The target is a PaaI family thioesterase from Actinomycetes.

Target sequence: MVNPPPAVGEPLLRDRLGIEVLSATPDGVTARMPVHGNRQPAGLLAGGASCMLAESTASLAAHLHAAELGGTALGVELNATHHRPVRDGFVTAVTRALRRGCRVATYEVTITDDTGALVCTARVTCLVTGVSS

Starting nanobody, numbered sequentially along the chain: QVQLQESGGGLVQAGGSLRLSCAASGSGYIINRMGWYRQAPGKEREFVAGISQSGRLRYADSVKGRFTISRDNDTVYLQMNSLKPEDTAVYYCAALVVNRRGSSWLNDYWGQGTQVTVSS

The predicted pose of the binder on its target:
Amino acid sequence: MVNPPPAVGEPLLRDRLGIEVLSATPDGVTARMPVHGNRQPAGLLAGGASCMLAESTASLAAHLHAAELGGTALGVELNATHHRPVRDGFVTAVTRALRRGCRVATYEVTITDDTGALVCTARVTCLVTGVSS
Amino acid sequence: QVQLQESGGGLVQAGGSLRLSCAASGSGYIINRMGWYRQAPGKEREFVAGISQSGRLRYADSVKGRFTISRDNDTVYLQMNSLKPEDTAVYYCAALVVNRRGSSWLNDYWGQGTQVTVSS
């Protein structure tokens, strides 16, 4: 018997956005997202899509961190600044741990375009729960 | 999708040794932690040993000093020395997997199990 599909039974938002995870550890995640399918009405990458990329990558790193401690993680704060528009291609998020605590984990996210130009920066705070000493 | 395949089980006399291995196969994934669990007849499945992506090791108290877990990429090994009849169980490989794409972000995957029998 193969592993079951996701419990929700519908595509998750990260899948709808086309997010592909390139590397993932508790200290950091690298992921890529296409501009195609994620455009705002003027044809540029929607800022909300960048926010979702930041949230998704930080949340993944936090879940991996929490799992090493026997717990789970939940995102509780996202702050993002959009620096540069992107019309085509992909954006890449590099998420790095600022702190991996037993109650709180914080991450910084840097999103760049295909040329390496800065598109968005974010900070994500995650609550760590279910940890026992 | 990930598949886990255990091998190395069998029948051994008390005091003997066995080496279990588990290879993960498939595409589109990143393996985080891998480990071994076991289930004896009439008992609940219990944790035996685990190794994280960073190499952090964990052992159940009942196997410390006798079992050694190690990992080479997506293959995990369990060296079982000084085996006791109480170690008789089906041993399951387990992995926490990050899917690169698709609907499911993190999943625990399990192998089919390999029987270890330790005779007196």

All structures and outcomes here are computed predictions, not measurements, and real binding may differ.

## Design 1: R56Y and D108N

R56Y with D108N likely makes the binder neither tighter nor looser than the start, which remains the running best. In CDR2, Tyr56 rests against target Glu68, which arginine only grazed. In CDR3, Asn108 trades a marginal contact for a hydrogen bond to the target's Val2 backbone and packing on Pro4. Added contacts alone evidently do not guarantee a gain.

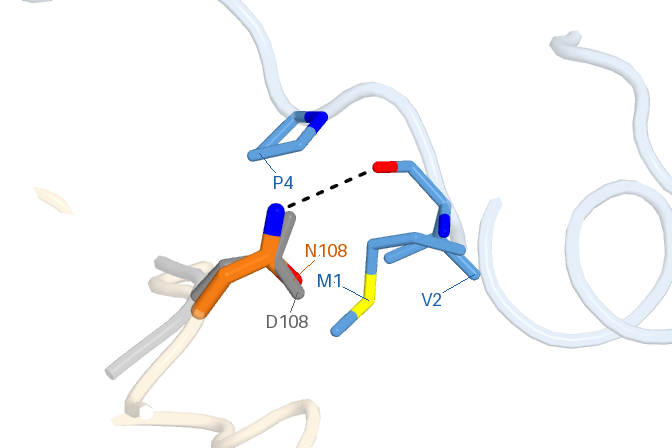
D108N, with the old side chain in gray, the new one in orange, and target Met1, Val2 and Pro4 in blue. The close-ups each come from a single predicted structure, whose polar contacts are dashed; a bond that most other predictions lack is treated as absent in the text.

## Design 2: R33Y and Y109Q

The model suggests that R33Y with Y109Q leaves affinity about where it was, and neither is kept. CDR1 position 33 loses its faint touch on target Ala67, and CDR3 position 109 leaves target Asn3. Neither contact appears essential to the starting binder.

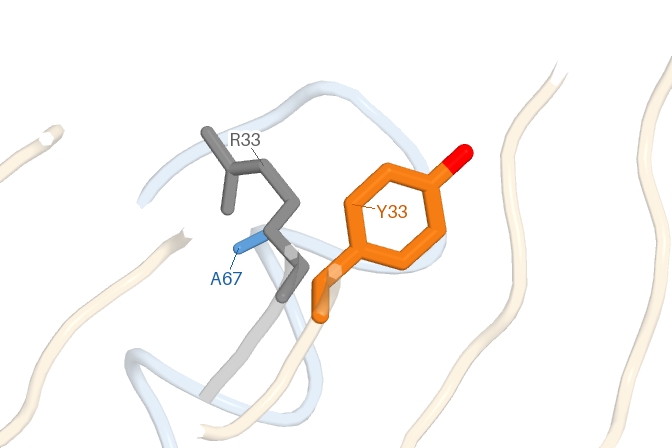
R33Y, shown with target Ala67.

## Design 3: R100L and R101S

The predicted effect of R100L with R101S on binding is detrimental, so both are dropped. In CDR3, Arg100 hydrogen-bonds to the target backbone at Val21 and Leu22, while Arg101 forms a salt bridge with target Glu20. Losing these polar side-chain interactions may be the cost, but the new complex is modelled too uncertainly to tell.

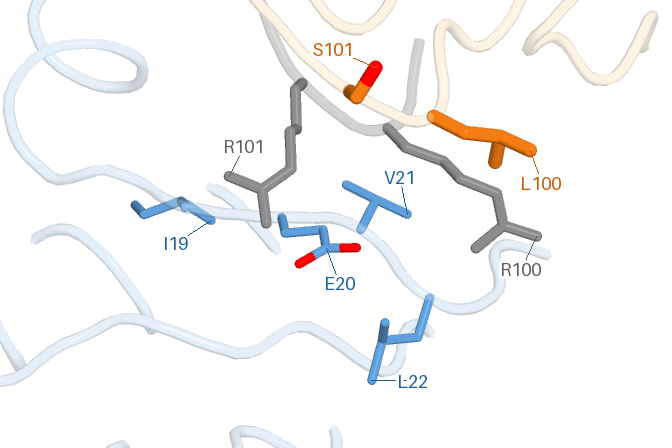
R100L and R101S, with target Glu20, Val21 and Leu22.

## Design 4: R33I and R56V

Introducing R33I and R56V is predicted to strengthen binding, and this design becomes the running best. Where the arginines only brushed a target helix, Ile33 packs against its Ala67 and Glu68, and Val56 against Glu68. Binder Ser52 gains a hydrogen bond to Glu68, and binder Arg58 meets target Leu69. Compact hydrophobic side chains may let CDR1 and CDR2 settle closer, though the two contributions cannot be separated.

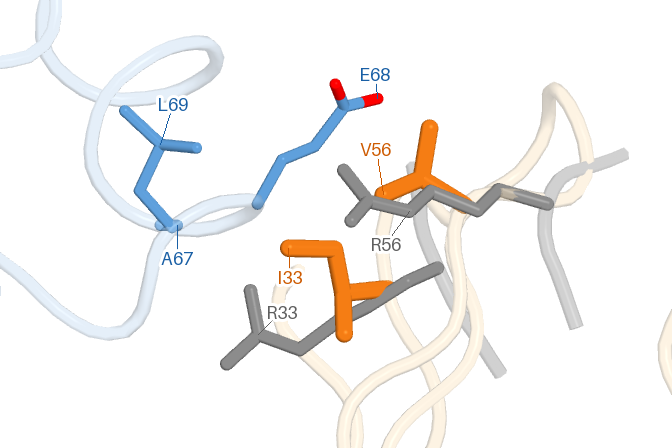
R33I and R56V, with target Ala67, Glu68 and Leu69.

## Design 5: S52D and W105F

Versus the running best, the design with S52D and W105F is expected to bind worse and is set aside. Ser52's hydrogen bond to target Glu68 gives way to a negative charge beside that glutamate, and binder Ile33 and Val56 lose their packing. Repulsion is a plausible cause, although Phe105 also gives up tryptophan's contacts with target Ile19 and Val21.

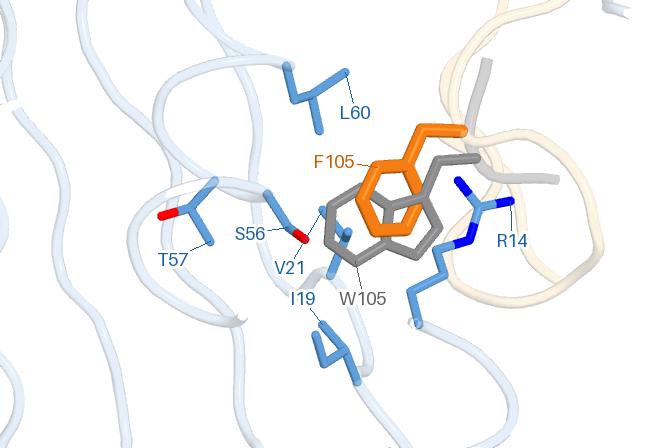
W105F, with target Arg14, Ile19, Val21, Ser56 and Leu60.

## Design 6: L96K and R101N

L96K with R101N likely leaves the binder about as tight as the running best, which stays in place. In CDR3, Lys96 makes firmer contact with target Ala67 than leucine did, while Asn101 loses the salt bridge to target Glu20. Either that bridge is dispensable or gains elsewhere offset it, including new contacts from binder Tyr109 and Trp110 to the target's N-terminus.

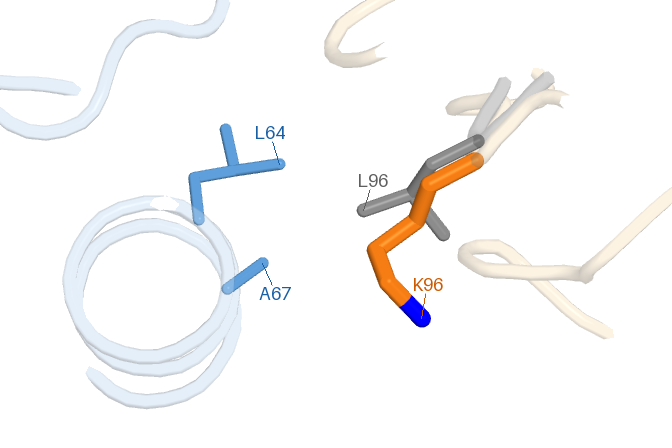
L96K, with target Leu64 and Ala67.

## Design 7: S103G and W105A

The model suggests that S103G with W105A leaves affinity far higher than before, and both are carried forward. Trp105 lay against target Arg14, Ile19, Val21, Ser56 and Leu60, whereas alanine touches only Arg14. In exchange, the CDR3 backbone gains hydrogen bonds, from Asn99 and Arg100 to target Arg14 and from Gly102 and Gly103 to target Asp15. Less bulk and glycine's flexibility probably let the main chain approach these charged residues.

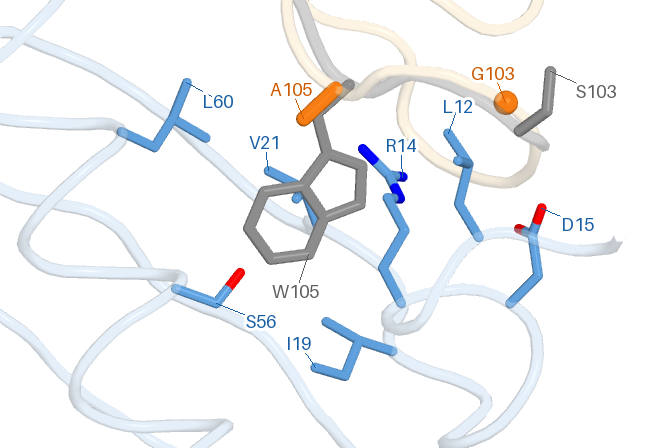
W105A and S103G, with target Arg14, Asp15, Ile19, Val21 and Leu60.

## Design 8: I31T and A105W

The computed effect of I31T with A105W on binding is unfavorable, and the running best stands. CDR1 position 31 has no lasting target contact in either form. Trp105 recovers its broad packing, but binder Asn99 and Arg100 lose their backbone bonds to target Arg14, suggesting that the large ring interferes with the loop's fit.

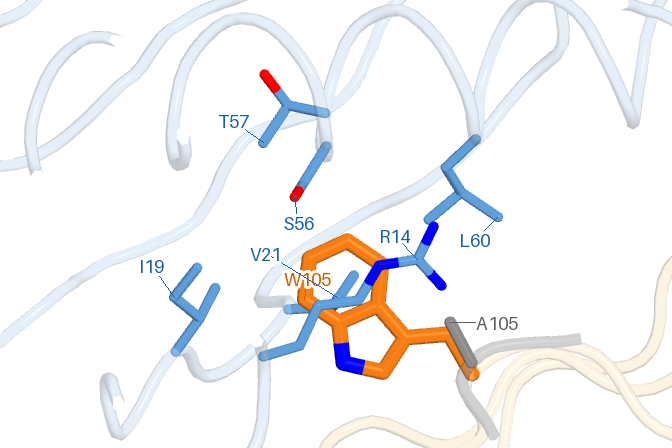
A105W, with target Arg14, Ile19, Val21, Ser56 and Leu60.

## Design 9: R100T and R101S

Placing R100T and R101S in the binder weakens predicted binding, so neither is kept. Thr100 retains the main-chain hydrogen bonds but lacks arginine's side-chain bonds to target Val21 and Leu22. Ser101 cannot form the salt bridge with target Glu20, and binder Gly102 loses its bond to target Asp15. Shortening both side chains may leave the loop less well anchored.

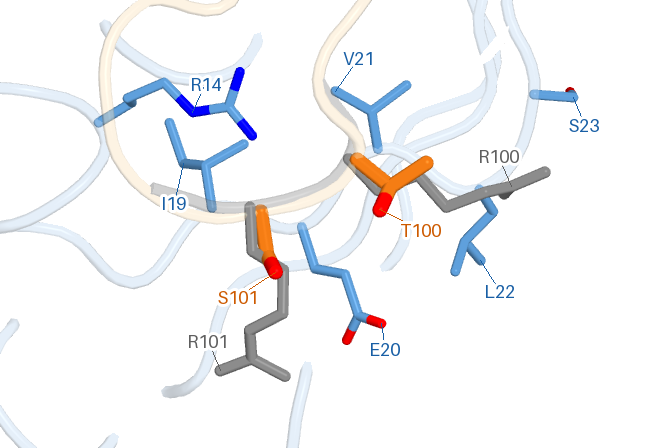
R100T and R101S, with target Arg14, Glu20, Val21 and Leu22.

## Design 10: N99L and A105W

Versus the running best, N99L with A105W is predicted to bind worse and is discarded. Leu99 lacks asparagine's backbone bond to target Arg14, and binder Arg100 loses its side-chain bond to target Val21. Tryptophan again covers more of the target than alanine, apparently without making up for the disturbed hydrogen bonds.

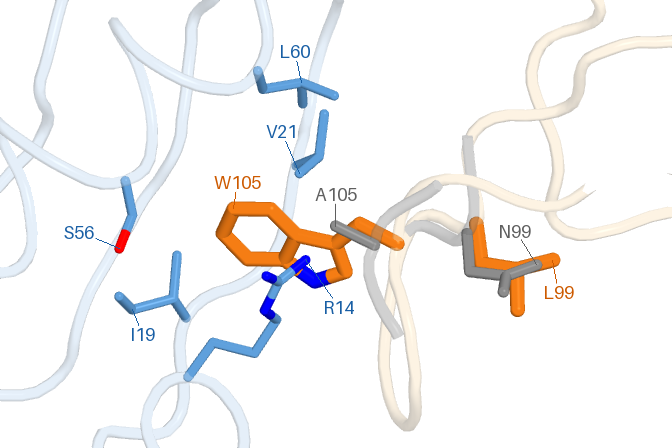
A105W and N99L, with target Arg14, Ile19, Val21 and Leu60.

## Design 11: R100K and D108R

R100K with D108R likely makes a tighter binder, which becomes the running best. Lys100 keeps the main-chain bonds to target Arg14 and Val21, and lies against Val21 in place of arginine's side-chain hydrogen bonds. Arg108, like the aspartate before it, only skims the target's N-terminus. The contacts do not clearly explain the gain.

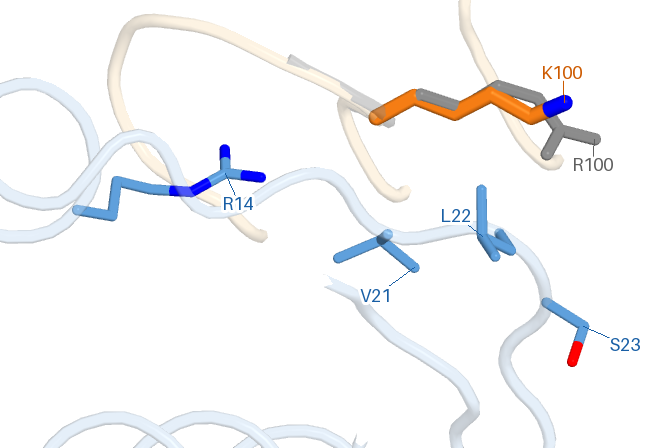
R100K, with target Arg14, Val21, Leu22 and Ser23.

## Design 12: R58K and A105W

The model suggests that R58K with A105W leaves affinity far lower than before, and both are dropped. In CDR2, Lys58 exchanges packing on target Leu69 and Gly70 for a hydrogen bond to the Glu68 backbone. Trp105 reaches target Ser56 and Leu60, while binder Gly103 loses its bond to target Asp15. Restoring tryptophan again coincides with a lost CDR3 hydrogen bond, though Lys58 may share the cost.

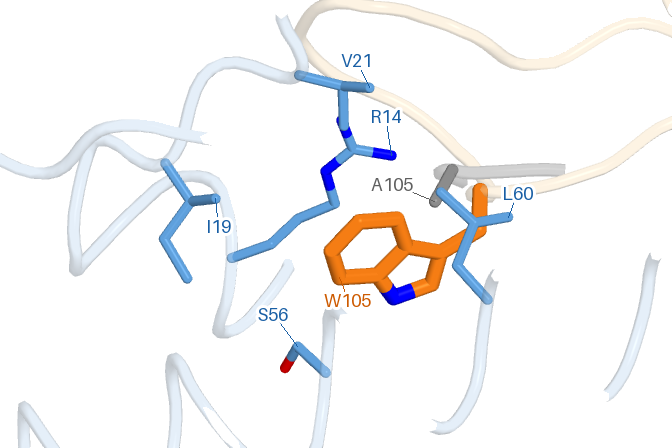
A105W, with target Arg14, Ser56 and Leu60.

## Design 13: L106M and Y109K

The expected effect of L106M with Y109K on binding is detrimental, so the running best holds. Met106 keeps leucine's contacts with target Leu60 and His63 and adds Leu64, but Lys109 loses tyrosine's packing on target Asn3 and Pro4. Because replacing Tyr109 is tolerated in design 2, the cause is uncertain: it could be the lost packing, the added charge or the methionine.

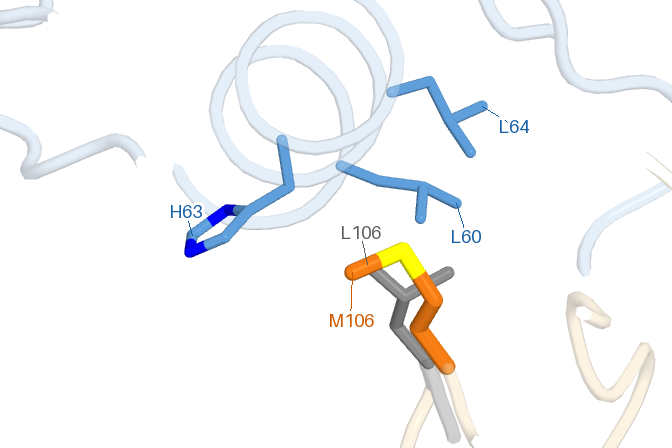
L106M, with target Leu60, His63 and Leu64.

## Design 14: I33T and K100L

Introducing I33T and K100L leaves predicted binding about as it is, and the running best is retained. Thr33 touches target Ala67 and Glu68 more lightly than isoleucine. Leu100 reproduces lysine's backbone bonds to target Arg14 and Val21 and its packing on Val21, so a positive charge seems unnecessary here.

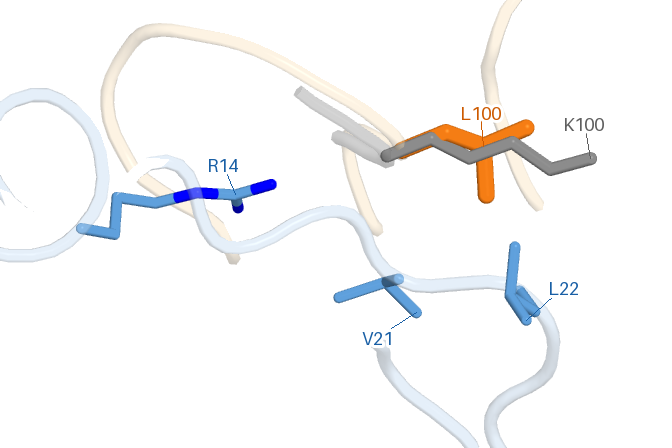
K100L, with target Arg14, Val21 and Leu22.

## Design 15: K100L and G103S

Versus the running best, K100L with G103S is modelled to bind far worse and is not kept. Ser103 preserves the backbone bond to target Asp15, but Leu100 now loses the one to target Arg14. Since K100L is tolerated in design 14, suspicion falls on G103S. Even a small side chain may hinder a loop shape that glycine allows.

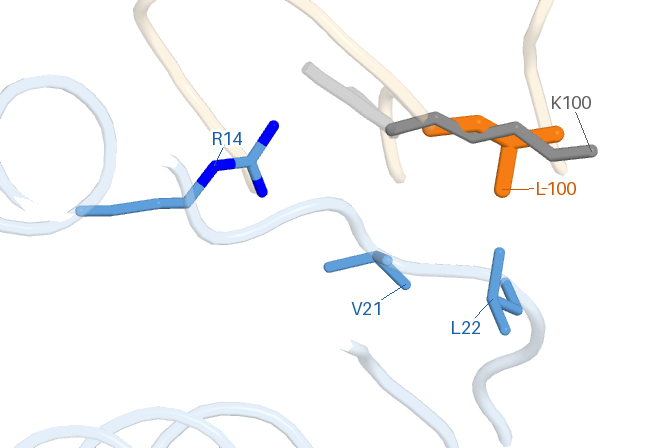
K100L, shown alongside target Arg14, Val21 and Leu22.

## Design 16: R101Y and G103L

R101Y with G103L likely makes a much looser binder, so the running best is unchanged. Tyr101 still packs against target Glu20 and adds hydrogen bonds to it and to Arg14. Leu103 keeps the bond to target Asp15 and reaches Pro11. Yet binder position 100 again loses its backbone bond to Arg14, consistent with a need for glycine at 103, although tyrosine may contribute.

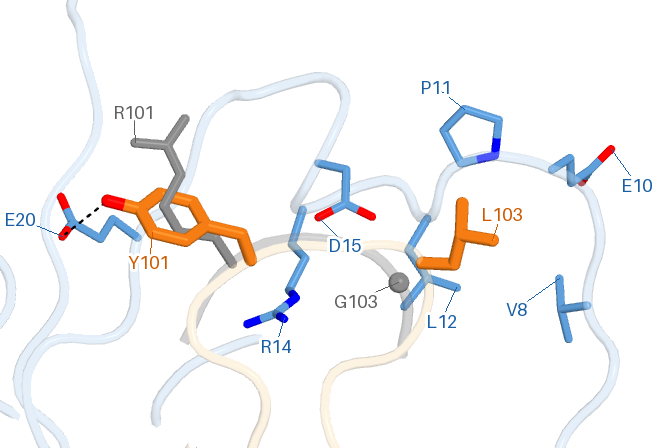
G103L and R101Y, with target Pro11, Arg14, Asp15 and Glu20.

## Design 17: I33S and S54E

The model suggests that I33S with S54E lowers affinity sharply, and neither is carried forward. Ser33 loses isoleucine's packing on target Ala67 and Glu68, and binder Arg58 comes away from target Leu69 and Gly70. In CDR2, where Ser54 barely met the target, Glu54 forms a salt bridge with the target's Arg100 but sits near its Asp27 and Glu68. As in design 5, repulsion is a likely contributor.

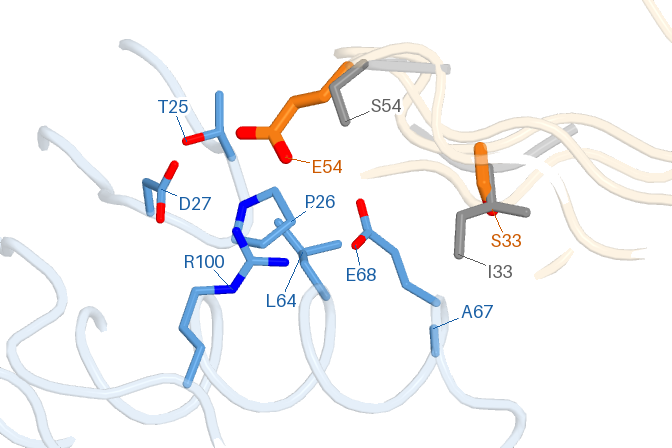
S54E and I33S, with target Asp27, Ala67, Glu68 and Arg100.

## Design 18: K100I and S104T

The predicted effect of K100I with S104T on binding is unfavorable, and both are dropped. Ile100 keeps the backbone bonds but packs against target Glu20 instead of Val21, and binder Arg101 loses its Glu20 contact. Thr104, like serine, only grazes target Leu12 and Arg14. Isoleucine branches next to the backbone, as Thr100 does in design 9, a shape that may fit poorly at position 100.

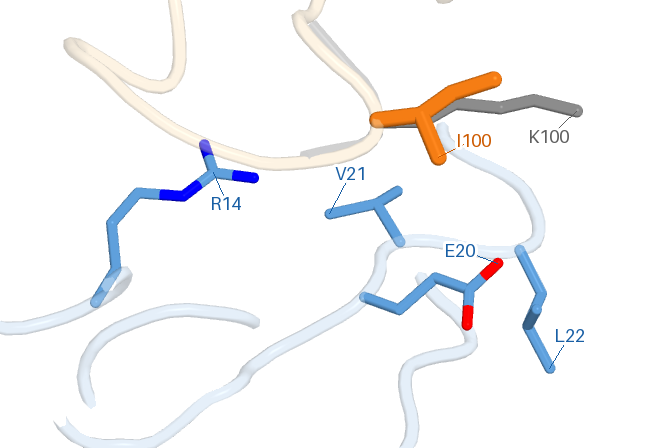
K100I, with target Arg14, Glu20, Val21 and Leu22.

## What the target wants from a binder

The best overall is design 11, which carries R33I, R56V, R100K, S103G, W105A and D108R. It is predicted to bind far better than the start, with a confidently modelled interface.

Final sequence: QVQLQESGGGLVQAGGSLRLSCAASGSGYIINIMGWYRQAPGKEREFVAGISQSGVLRYADSVKGRFTISRDNDTVYLQMNSLKPEDTAVYYCAALVVNKRGGSALNRYWGQGTQVTVSS

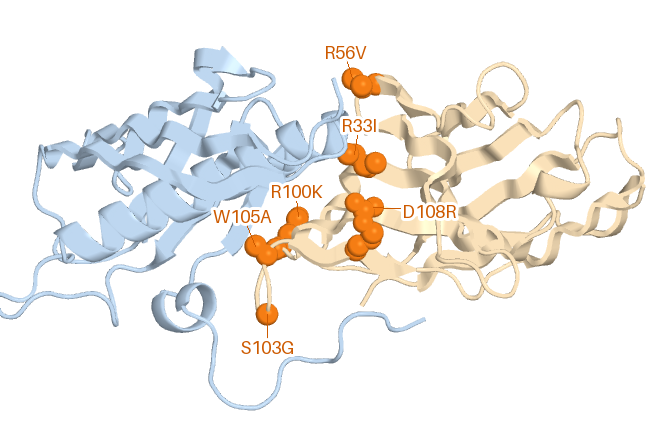
The final complex, with the target in pale blue, the binder in pale orange and the side chains that differ from the start as orange spheres.

The predictions favor a CDR3 whose backbone, between Asn99 and Gly103, hydrogen-bonds to target Arg14, Asp15 and Val21. Glycine at 103 and a small alanine at 105 appear to permit this fit. Binder position 100 accepts lysine or leucine against Val21, while Arg101 rests on target Glu20 without needing a salt bridge. The binder's hydrophobic Val98 and Leu106 cover the target helix around Leu60, His63 and Leu64, and its aromatic Tyr109 and Trp110 meet the target's N-terminus.

Around target Ala67 to Gly70, the predictions favor compact, uncharged binder residues at 33 and 56, a serine at 52 to hydrogen-bond with Glu68, and Arg58 lying against Leu69 and Gly70.

They disfavor binders with acidic residues at 52 or 54, tryptophan at 105, a side chain at 103 and, less clearly, threonine or isoleucine at 100. These preferences are inferred from paired substitutions. Together they suggest that preserving the close fit of the CDR3 backbone matters more than adding side-chain contacts.